# A nanobody against a DUF1488 protein

The binder covers a surface made of helices and their adjoining loops on a DUF1488 domain-containing protein from the Rhizobium/Agrobacterium group. It is a nanobody, and all three of its CDR loops reach this surface.

Target sequence: MALSFPNSSRSYDETHSRIRFLGYDGMFEVRFYVPAEVLTAGLSHWTASESDYLASFDALRSKILDAAKSAYKSRPNRSITLALEHFK

Starting nanobody: EVQLVESGGGLVQTGDSLRLSCAASGSTSDIVLAAWFRQAPGKQRELVARVNVADDTYYADFAKVRFTISRDTAKQTVYLQMSSLRPEDTAVYYCAVEGLGLSYWGQGTQVTVSS

Predicted starting complex, target first:
Amino acid sequence: MALSFPNSSRSYDETHSRIRFLGYDGMFEVRFYVPAEVLTAGLSHWTASESDYLASFDALRSKILDAAKSAYKSRPNRSITLALEHFK
Amino acid sequence: EVQLVESGGGLVQTGDSLRLSCAASGSTSDIVLAAWFRQAPGKQRELVARVNVADDTYYADFAKVRFTISRDTAKQTVYLQMSSLRPEDTAVYYCAVEGLGLSYWGQGTQVTVSS
């Protein structure tokens, strides 16, 4: 079964410094998280805002979705946190 | 891999303007943020300005009025327009970019402002 991402929604969780988005394996919802540290590095630490992280997510969306598909295929789960090793 | 080459530095007089350029090459599709830093002799490196992929900017207090960061995506280049230069702006200026957990730095370009 292939994951699909029919909705481009995402949200920022300031408390955990990560972005949440959803995928679907058929009718099953899969929650994905991207930590802020995966999106950026040290240049943004002191002054980055939610809008910076969301802009970064949107710019990297195709690679993030590819990483999500790869992570799900290797170890299916209803909740997956992406890490740098999930990107080629 | 990303490589950055700064240019546009030099010796100028107080009150002059300079535009610094930072040309990026290599695998730039992962870059989501670009910045200029500077380091004066005997001082720590400090942020001057940064810009994200949505063209939102952030400036250090000393730079807010006199400096403008911008980018040209067609040329893969980031600029720092500096005006009303002062001797205190004398430093090596570094371009940096980041994305997907990595940062890349240029070798720097010297700006010297004489009184």
């Amino acid at each position: 079964m292939a994951l699909s991402f029919p909705n481009s929604s995402r949200s920022y969780d300031e408390t955990h410094s990560r972005i949440r988005f959803l995928g679907y394996d058929g009718m099953f919802e899969v929650r994905f998280y991207v930590p802020a540290e995966v999106l950026t590095a040290g240049l943004s630490h002191w002054t980055a805002s939610e809008s910076d992280y969301l802009a970064s997510f949107d710019a990297l969306r195709s690679k993030i979705l590819d990483a999500a598909k790869s992570a799900y295929k290797s170890r299916p789960n209803r909740s997956i946190t992406l890490a740098l090793e999930h990107f080629k | 891999e990303v490589q950055l080459v700064e240019s546009g530095g030099g010796l100028v007089q107080t009150g002059d303007s300079l535009r610094l350029s930072c040309a990026a090459s290599g695998s730039t599709s992962d870059i989501v943020l670009a910045a200029w830093f500077r380091q004066a002799p005997g001082k720590q490196r400090e942020l001057v300005a940064r810009v994200n992929v949505a063209d939102d900017t952030y400036y250090a207090d000393f730079a807010k009025v006199r400096f403008t960061i911008s980018r040209d995506t067609a040329k893969q280049t980031v600029y720092l327009q500096m005006s009303s230069l002062r001797p205190e702006d004398t430093a090596v200026y570094y371009c940096a970019v980041e994305g997907l957990g990595l940062s890349y730095w240029g070798q720097g370009t010297q700006v010297t402002v004489s009184s």

Residues are numbered sequentially along each chain, not by an antibody scheme. All structures and changes in binding here come from computation, and none has been measured. Each trial makes one or more swaps in the baseline, the best design up to that point, and is compared with it.

## CDR2 near the target's Thr47 and Ser51

What does p.Tyr58His do in CDR2? The design ranks higher and becomes the baseline. The binder's Tyr58 rests against the target's Thr47, whereas the smaller histidine makes no lasting contact. Meanwhile the binder's Arg50 comes to lie against the target's Ala48. The benefit may be indirect, with the smaller ring giving the arginine room to settle.

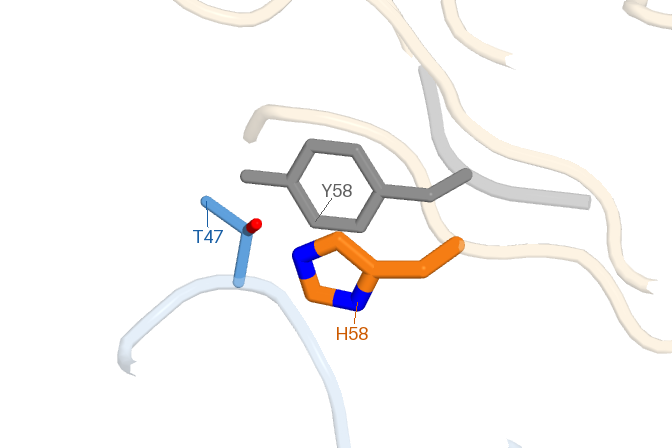
The p.Tyr58His swap beside Thr47, with the old side chain in gray, the new one in orange and the target in blue. Here and below, any dashes link polar atoms that lie close in one sampled model; the text follows the consensus of the predictions, so the two can differ.

How does p.Asp56Glu, also in CDR2, compare? Predicted affinity is about the same, and the baseline stays. Aspartate only grazes the target's Ser51, while the longer glutamate hydrogen-bonds to it. That reach also brings a negative charge close to the target's Asp52, so repulsion may cancel what the bond adds.

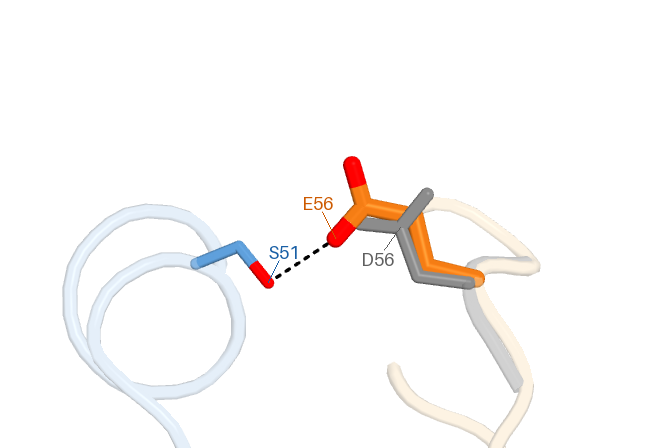
The p.Asp56Glu swap with the target's Ser51.

## CDR3 and CDR1 across the loop and helix

What follows from reversing a CDR3 charge with p.Glu98Lys? The swap comes out ahead in the prediction and is carried forward. Glutamate lies against the target's Thr40, Ala41 and Leu43 and hydrogen-bonds to the backbone from Ala41 to Leu43. Lysine keeps the bonds to Ala41 and Gly42 and lies along Thr40, Gly42, Leu43 and Trp46. Its long hydrocarbon stem plausibly suits this uncharged, partly nonpolar patch better than a carboxylate does. The binder's His58 also gains a hydrogen bond to the target's Thr47.

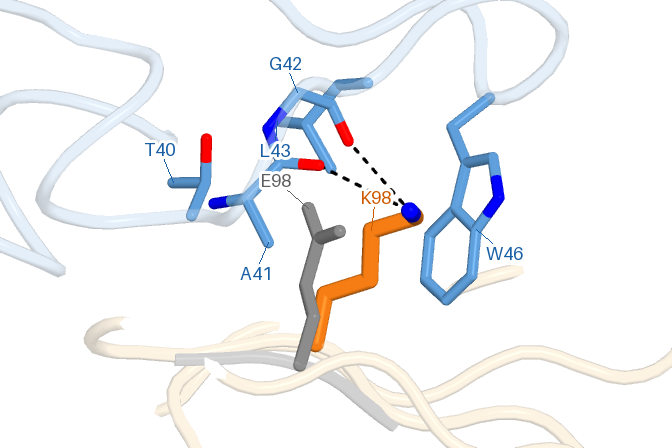
The p.Glu98Lys swap with the target's Thr40, Ala41, Gly42, Leu43 and Trp46.

What is the effect of p.Val32Thr in CDR1? It ranks level with the baseline and is set aside. Threonine, similar in shape to valine, still sits against the target's Ser56 and Leu60, and its hydroxyl adds a hydrogen bond to Ser56. A backbone bond between the binder's Gly99 and the target's Ala41 disappears, perhaps offsetting that addition.

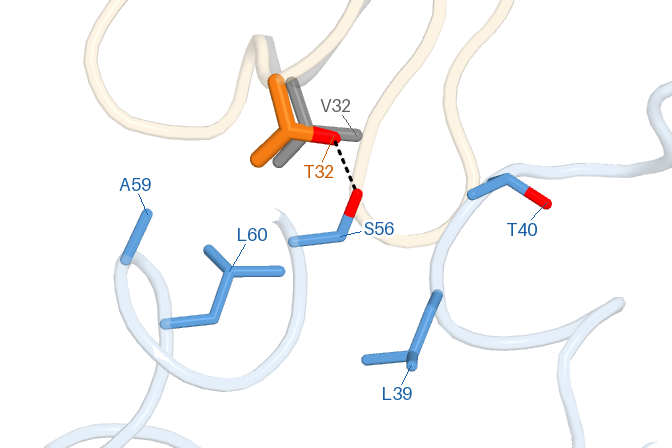
The p.Val32Thr swap with target residues including Ser56 and Leu60.

How does the neighboring swap p.Leu33Phe fare? Predicted affinity is much lower. The binder's leucine fits against the target's Leu43, Trp46 and Asp52, while phenylalanine leaves Leu43 and adds Thr40 and Ala48. In CDR3, Lys98 loses its hold on the target's Gly42, and Gly99 its bond to Ala41. The larger, rigid ring seems to pry these loops apart.

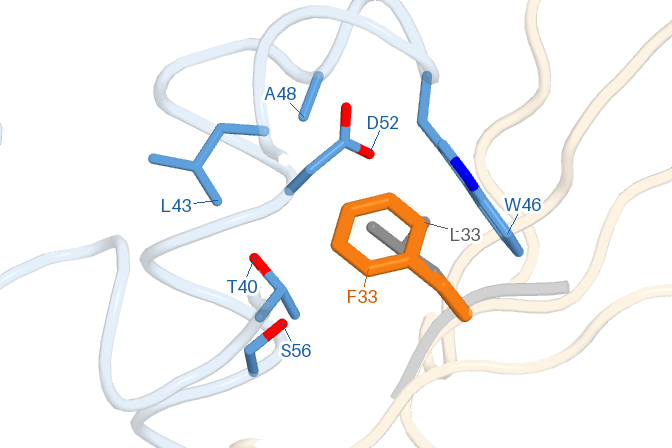
The p.Leu33Phe swap with target residues including Thr40, Leu43, Trp46, Ala48 and Asp52.

What happens with p.Gly99Asn in CDR3? The design falls far behind in the prediction. The binder's glycine forms a hydrogen bond from its backbone to that of the target's Ala41. With asparagine, no reliable bound arrangement emerges, so new contacts cannot be read. Such a close approach between backbones may leave no room for a side chain.

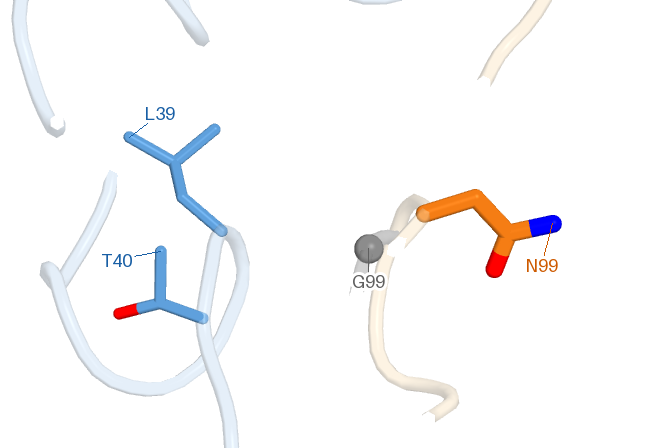
The p.Gly99Asn swap with the target's Leu39 and Thr40.

What do p.Val32Ile in CDR1 and p.Val97Ala in CDR3 do together? The pair ranks far lower, and the model cannot place the binder with confidence. In the baseline, Val32 meets the target's Ser56 and Leu60, and Val97 just brushes its Trp46. Isoleucine might crowd the helix, or alanine might leave CDR3 poorly supported, but the trial cannot separate the two.

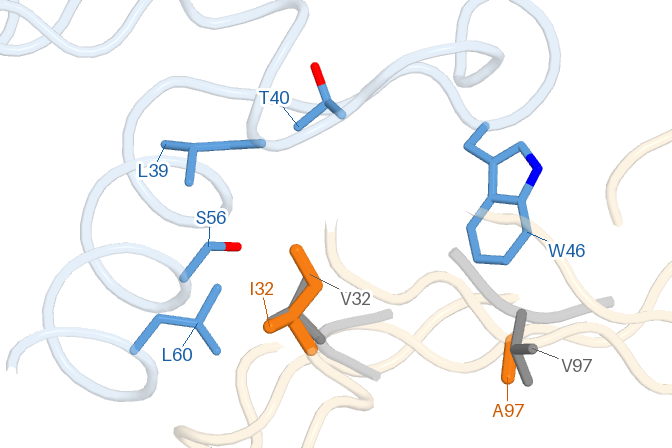
The p.Val32Ile and p.Val97Ala swaps with target residues including Trp46, Ser56 and Leu60.

## Around the target's Asp52 and Ala41

Where does p.Arg50Trp in CDR2 leave the design? It is expected to reduce affinity sharply. The binder's arginine forms a salt bridge with the target's Asp52, hydrogen-bonds to the backbone of Trp46 and Thr47, and leans on Trp46. The tryptophan variant yields no dependable complex. An indole offers a broad surface but no positive charge, and probably cannot replace this polar network.

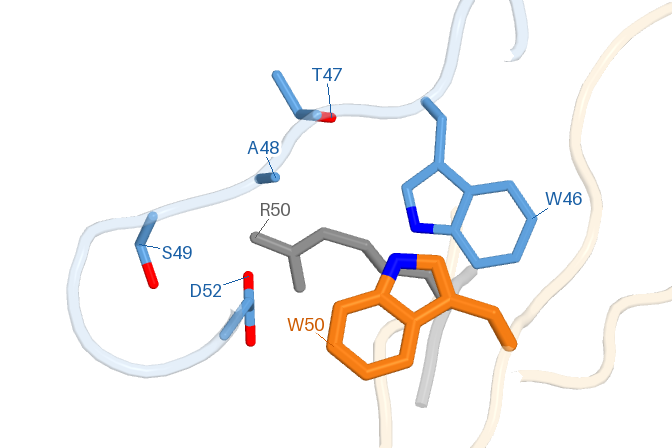
The p.Arg50Trp swap with target residues including Trp46, Thr47 and Asp52.

What about p.Leu102Phe in CDR3? It ranks lower than the baseline. Leucine and phenylalanine alike only skim the target's Thr40 and Ala41, so the ring finds no new surface to cover. The binder's Gly99 loses its backbone bond to Ala41, but that also happens with p.Val32Thr at no evident cost. The contacts leave this drop largely unexplained.

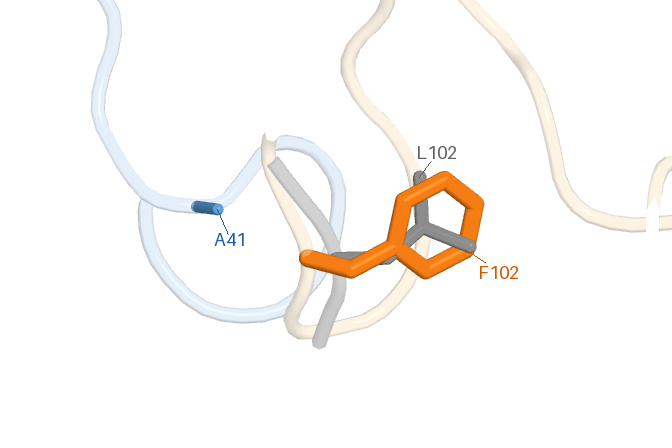
The p.Leu102Phe swap with the target's Ala41.

How do p.Asn52Tyr and p.Val53Ser fare as a pair in CDR2? They come out far behind in the prediction, with no trustworthy placement of the binder. In the baseline, the binder's Asn52 hydrogen-bonds to the target's Asp52, and Val53 covers the target's Ala55 and Ala59. One swap adds bulk at a polar contact and the other puts a hydroxyl against a nonpolar patch. Either or both could be responsible.

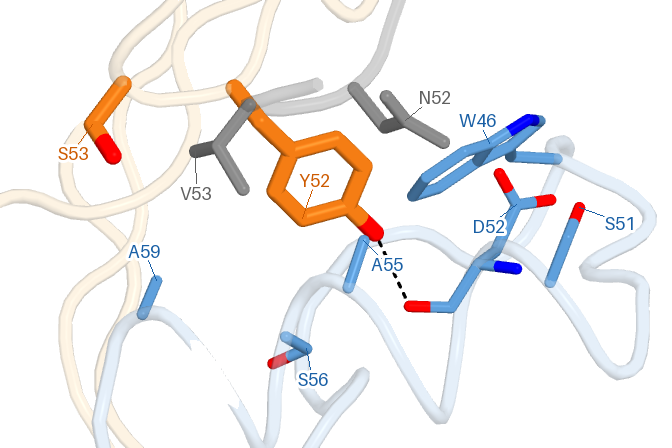
The p.Asn52Tyr and p.Val53Ser swaps with target residues including Asp52, Ala55 and Ala59.

What does p.Arg50Glu do to the ranking? The design ranks far lower, and its bound position is uncertain. Glutamate would put a negative charge where arginine pairs with the target's Asp52, and it cannot donate hydrogen bonds to the backbone of Trp46 and Thr47. Together with the tryptophan result, this suggests a need for a long, positive hydrogen-bond donor.

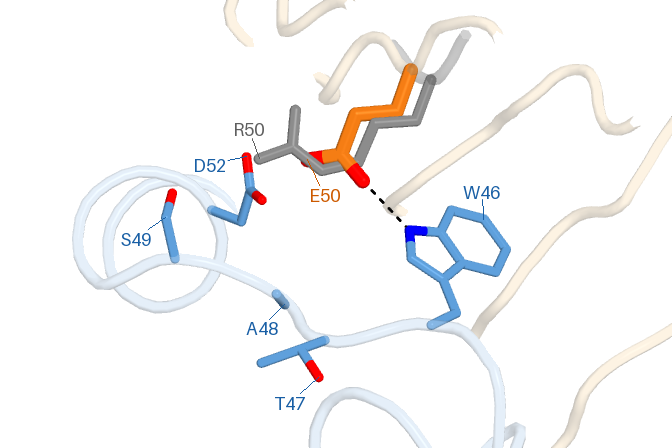
The p.Arg50Glu swap with target residues including Trp46, Thr47 and Asp52.

What does p.Asn52Phe do on its own? Predicted affinity is far lower, and no convincing complex forms in the model. Phenylalanine cannot make the asparagine's hydrogen bond to the target's Asp52, and it would set a bulky nonpolar ring beside that charge. An aromatic residue here could therefore be enough to account for the earlier result with p.Asn52Tyr and p.Val53Ser.

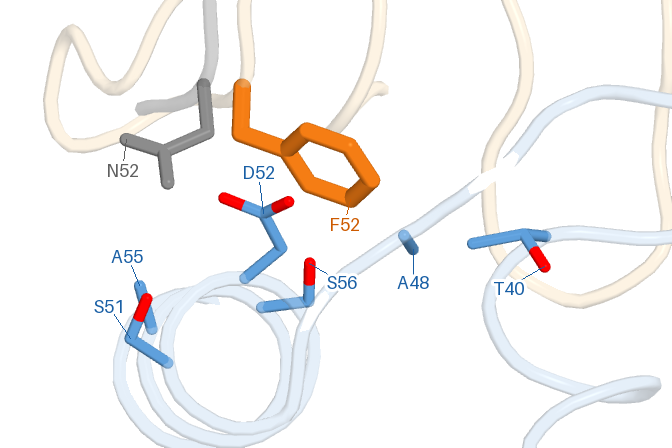
The p.Asn52Phe swap with target residues including Ser51, Asp52 and Ala55.

## The Thr40 loop and the Ala55 helix

What comes of combining p.Val32Thr with p.Lys98Trp? The pair is expected to enhance affinity, and this design becomes the baseline. Thr32 again adds a hydrogen bond to the target's Ser56 while staying against Leu60. Trp98 gives up lysine's backbone bonds and its contacts with the target's Gly42 and Trp46, but keeps those with Thr40 and Leu43. The binder's Leu33, Ala35 and Phe37 also lose touch with Trp46, while its Arg50 settles against Thr47 and Ala48.

Since p.Val32Thr alone makes little difference, a broad ring covering Thr40 and Leu43 is a plausible source of the gain. Tryptophan is not tested alone, however, so the two swaps may depend on each other.

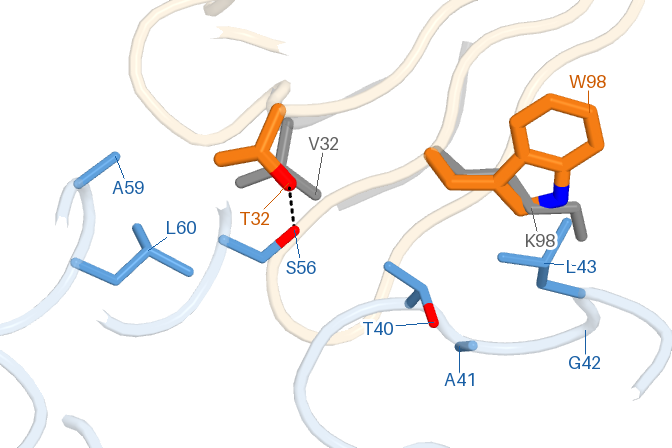
The p.Lys98Trp and p.Val32Thr swaps with target residues including Thr40, Leu43, Ser56 and Leu60.

How does p.Gly99Pro compare with this baseline? It ranks much lower. The binder's glycine now lightly touches the target from Val38 to Ala41, whereas proline grazes only Leu39. Trp98 gains a hydrogen bond to the target's Ala41, but Leu100 loses its backbone bond to Leu39, and Leu33 leaves Leu43. As with asparagine, the loop seems to need glycine's small size or flexibility.

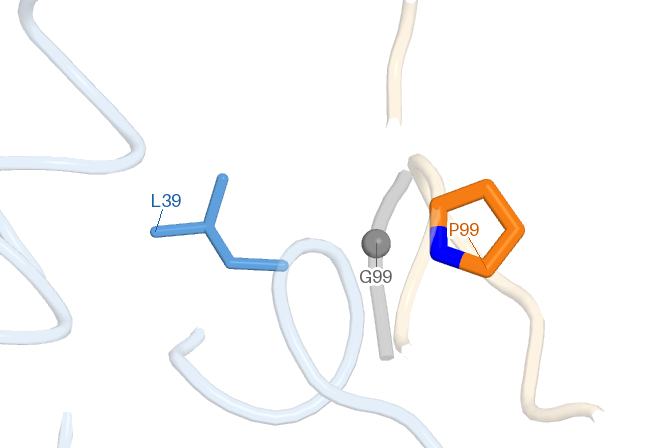
The p.Gly99Pro swap with the target's Leu39.

What does lengthening a CDR2 amide with p.Asn52Gln do? The design comes out behind in the prediction. Like asparagine, glutamine hydrogen-bonds to the target's Asp52 and touches Ala55, and it adds bonds to Ser51. Next door, though, the binder's Val53 lifts off the target's Ala55 and Ala59. The extra length may push CDR2 away from the helix, so more hydrogen bonds need not mean a better fit.

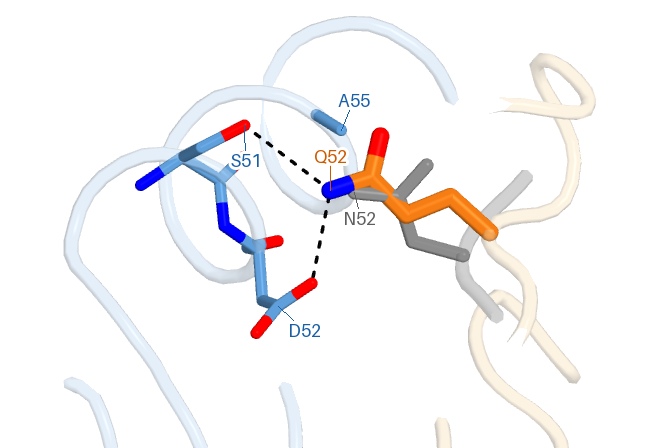
The p.Asn52Gln swap with the target's Ser51, Asp52 and Ala55.

What happens when p.Asn52Phe is paired with p.Ala54Gly? Predicted affinity drops steeply, and the binder has no well-defined position. In the baseline, Asn52 engages the target's Asp52 and Ala55, while Ala54 only brushes Ala55. The outcome resembles that of phenylalanine alone on the earlier baseline, so any flexibility from glycine does not appear to compensate.

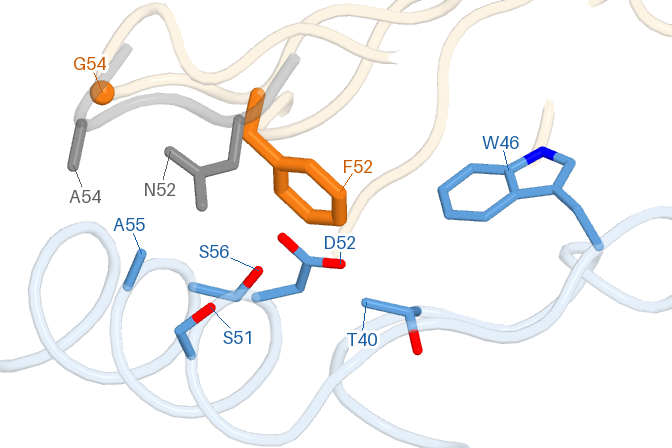
The p.Asn52Phe and p.Ala54Gly swaps with target residues including Asp52 and Ala55.

How do p.Gly99Arg and p.Leu102Phe behave together in CDR3? They rank far below the baseline. Arginine finds no stable contact where glycine skims the target's Val38 to Ala41, and phenylalanine, like leucine, merely grazes Ala41. The binder's Leu100 loses its backbone bond to the target's Leu39, as it does with proline. That fits a need for glycine, although p.Leu102Phe also ranks lower alone and may share the cost.

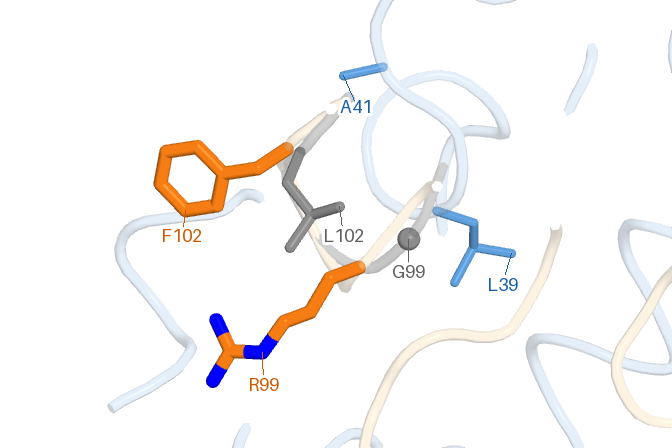
The p.Gly99Arg and p.Leu102Phe swaps with the target's Leu39 and Ala41.

What does p.Val53Trp change in CDR2? Predicted affinity is essentially unchanged, and the baseline is kept. Valine sits against the target's Ala55 and Ala59, whereas tryptophan has only slight contact with Ala59. The binder's Thr32 picks up contact with Ala59, which may make up the difference. The position appears to tolerate bulk without profiting from it.

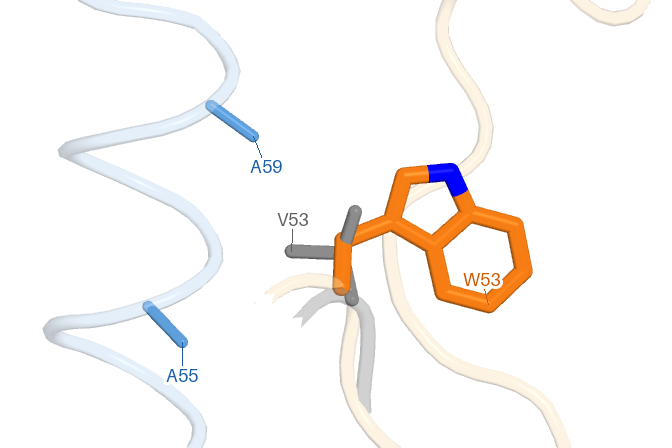
The p.Val53Trp swap with the target's Ala55 and Ala59.

## The whole interface

The best design overall carries p.Val32Thr, p.Tyr58His and p.Glu98Trp, the last reached by way of lysine. It ranks far higher than the starting nanobody, and its interface is predicted with confidence.

Final nanobody: EVQLVESGGGLVQTGDSLRLSCAASGSTSDITLAAWFRQAPGKQRELVARVNVADDTHYADFAKVRFTISRDTAKQTVYLQMSSLRPEDTAVYYCAVWGLGLSYWGQGTQVTVSS

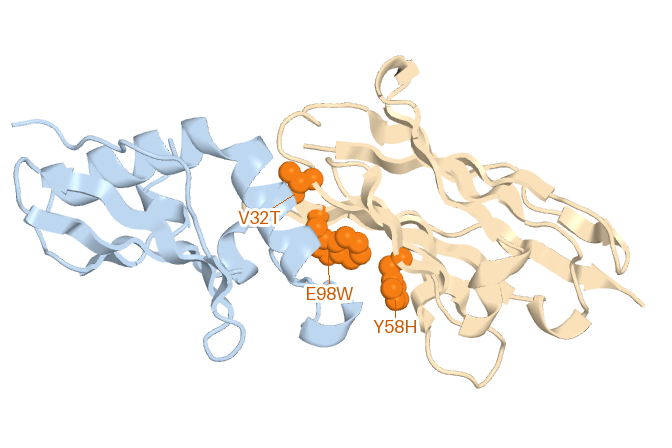
The final complex, with the target in pale blue, the binder in pale orange and the side chains that differ from the start as orange spheres.

What does this target want from a binder? Around its Asp52, the predictions favor a positive arginine at binder position 50 and a short polar asparagine at 52, with histidine preferred to tyrosine at 58. Along the helix, they favor threonine or valine at binder position 32, against the target's Ser56 and Leu60, and leucine at 33. The binder's Val53 covers the target's Ala55 and Ala59, and its Asp30 forms a salt bridge with the target's Lys63, though that pairing is never varied.

In CDR3, the predictions favor tryptophan at 98 over the target's Thr40 and Leu43, in combination with Thr32, followed by glycine at 99. The binder's Leu100, also never varied, lies against the target's Val38, Leu60 and Phe87, while the backbone of Leu100 and Gly101 bonds to that of the target's Leu39 and Val38. The predictions weigh against replacing the binder's Arg50 or Gly99, enlarging its Asn52, keeping glutamate at 98, or placing phenylalanine at 33 or 102.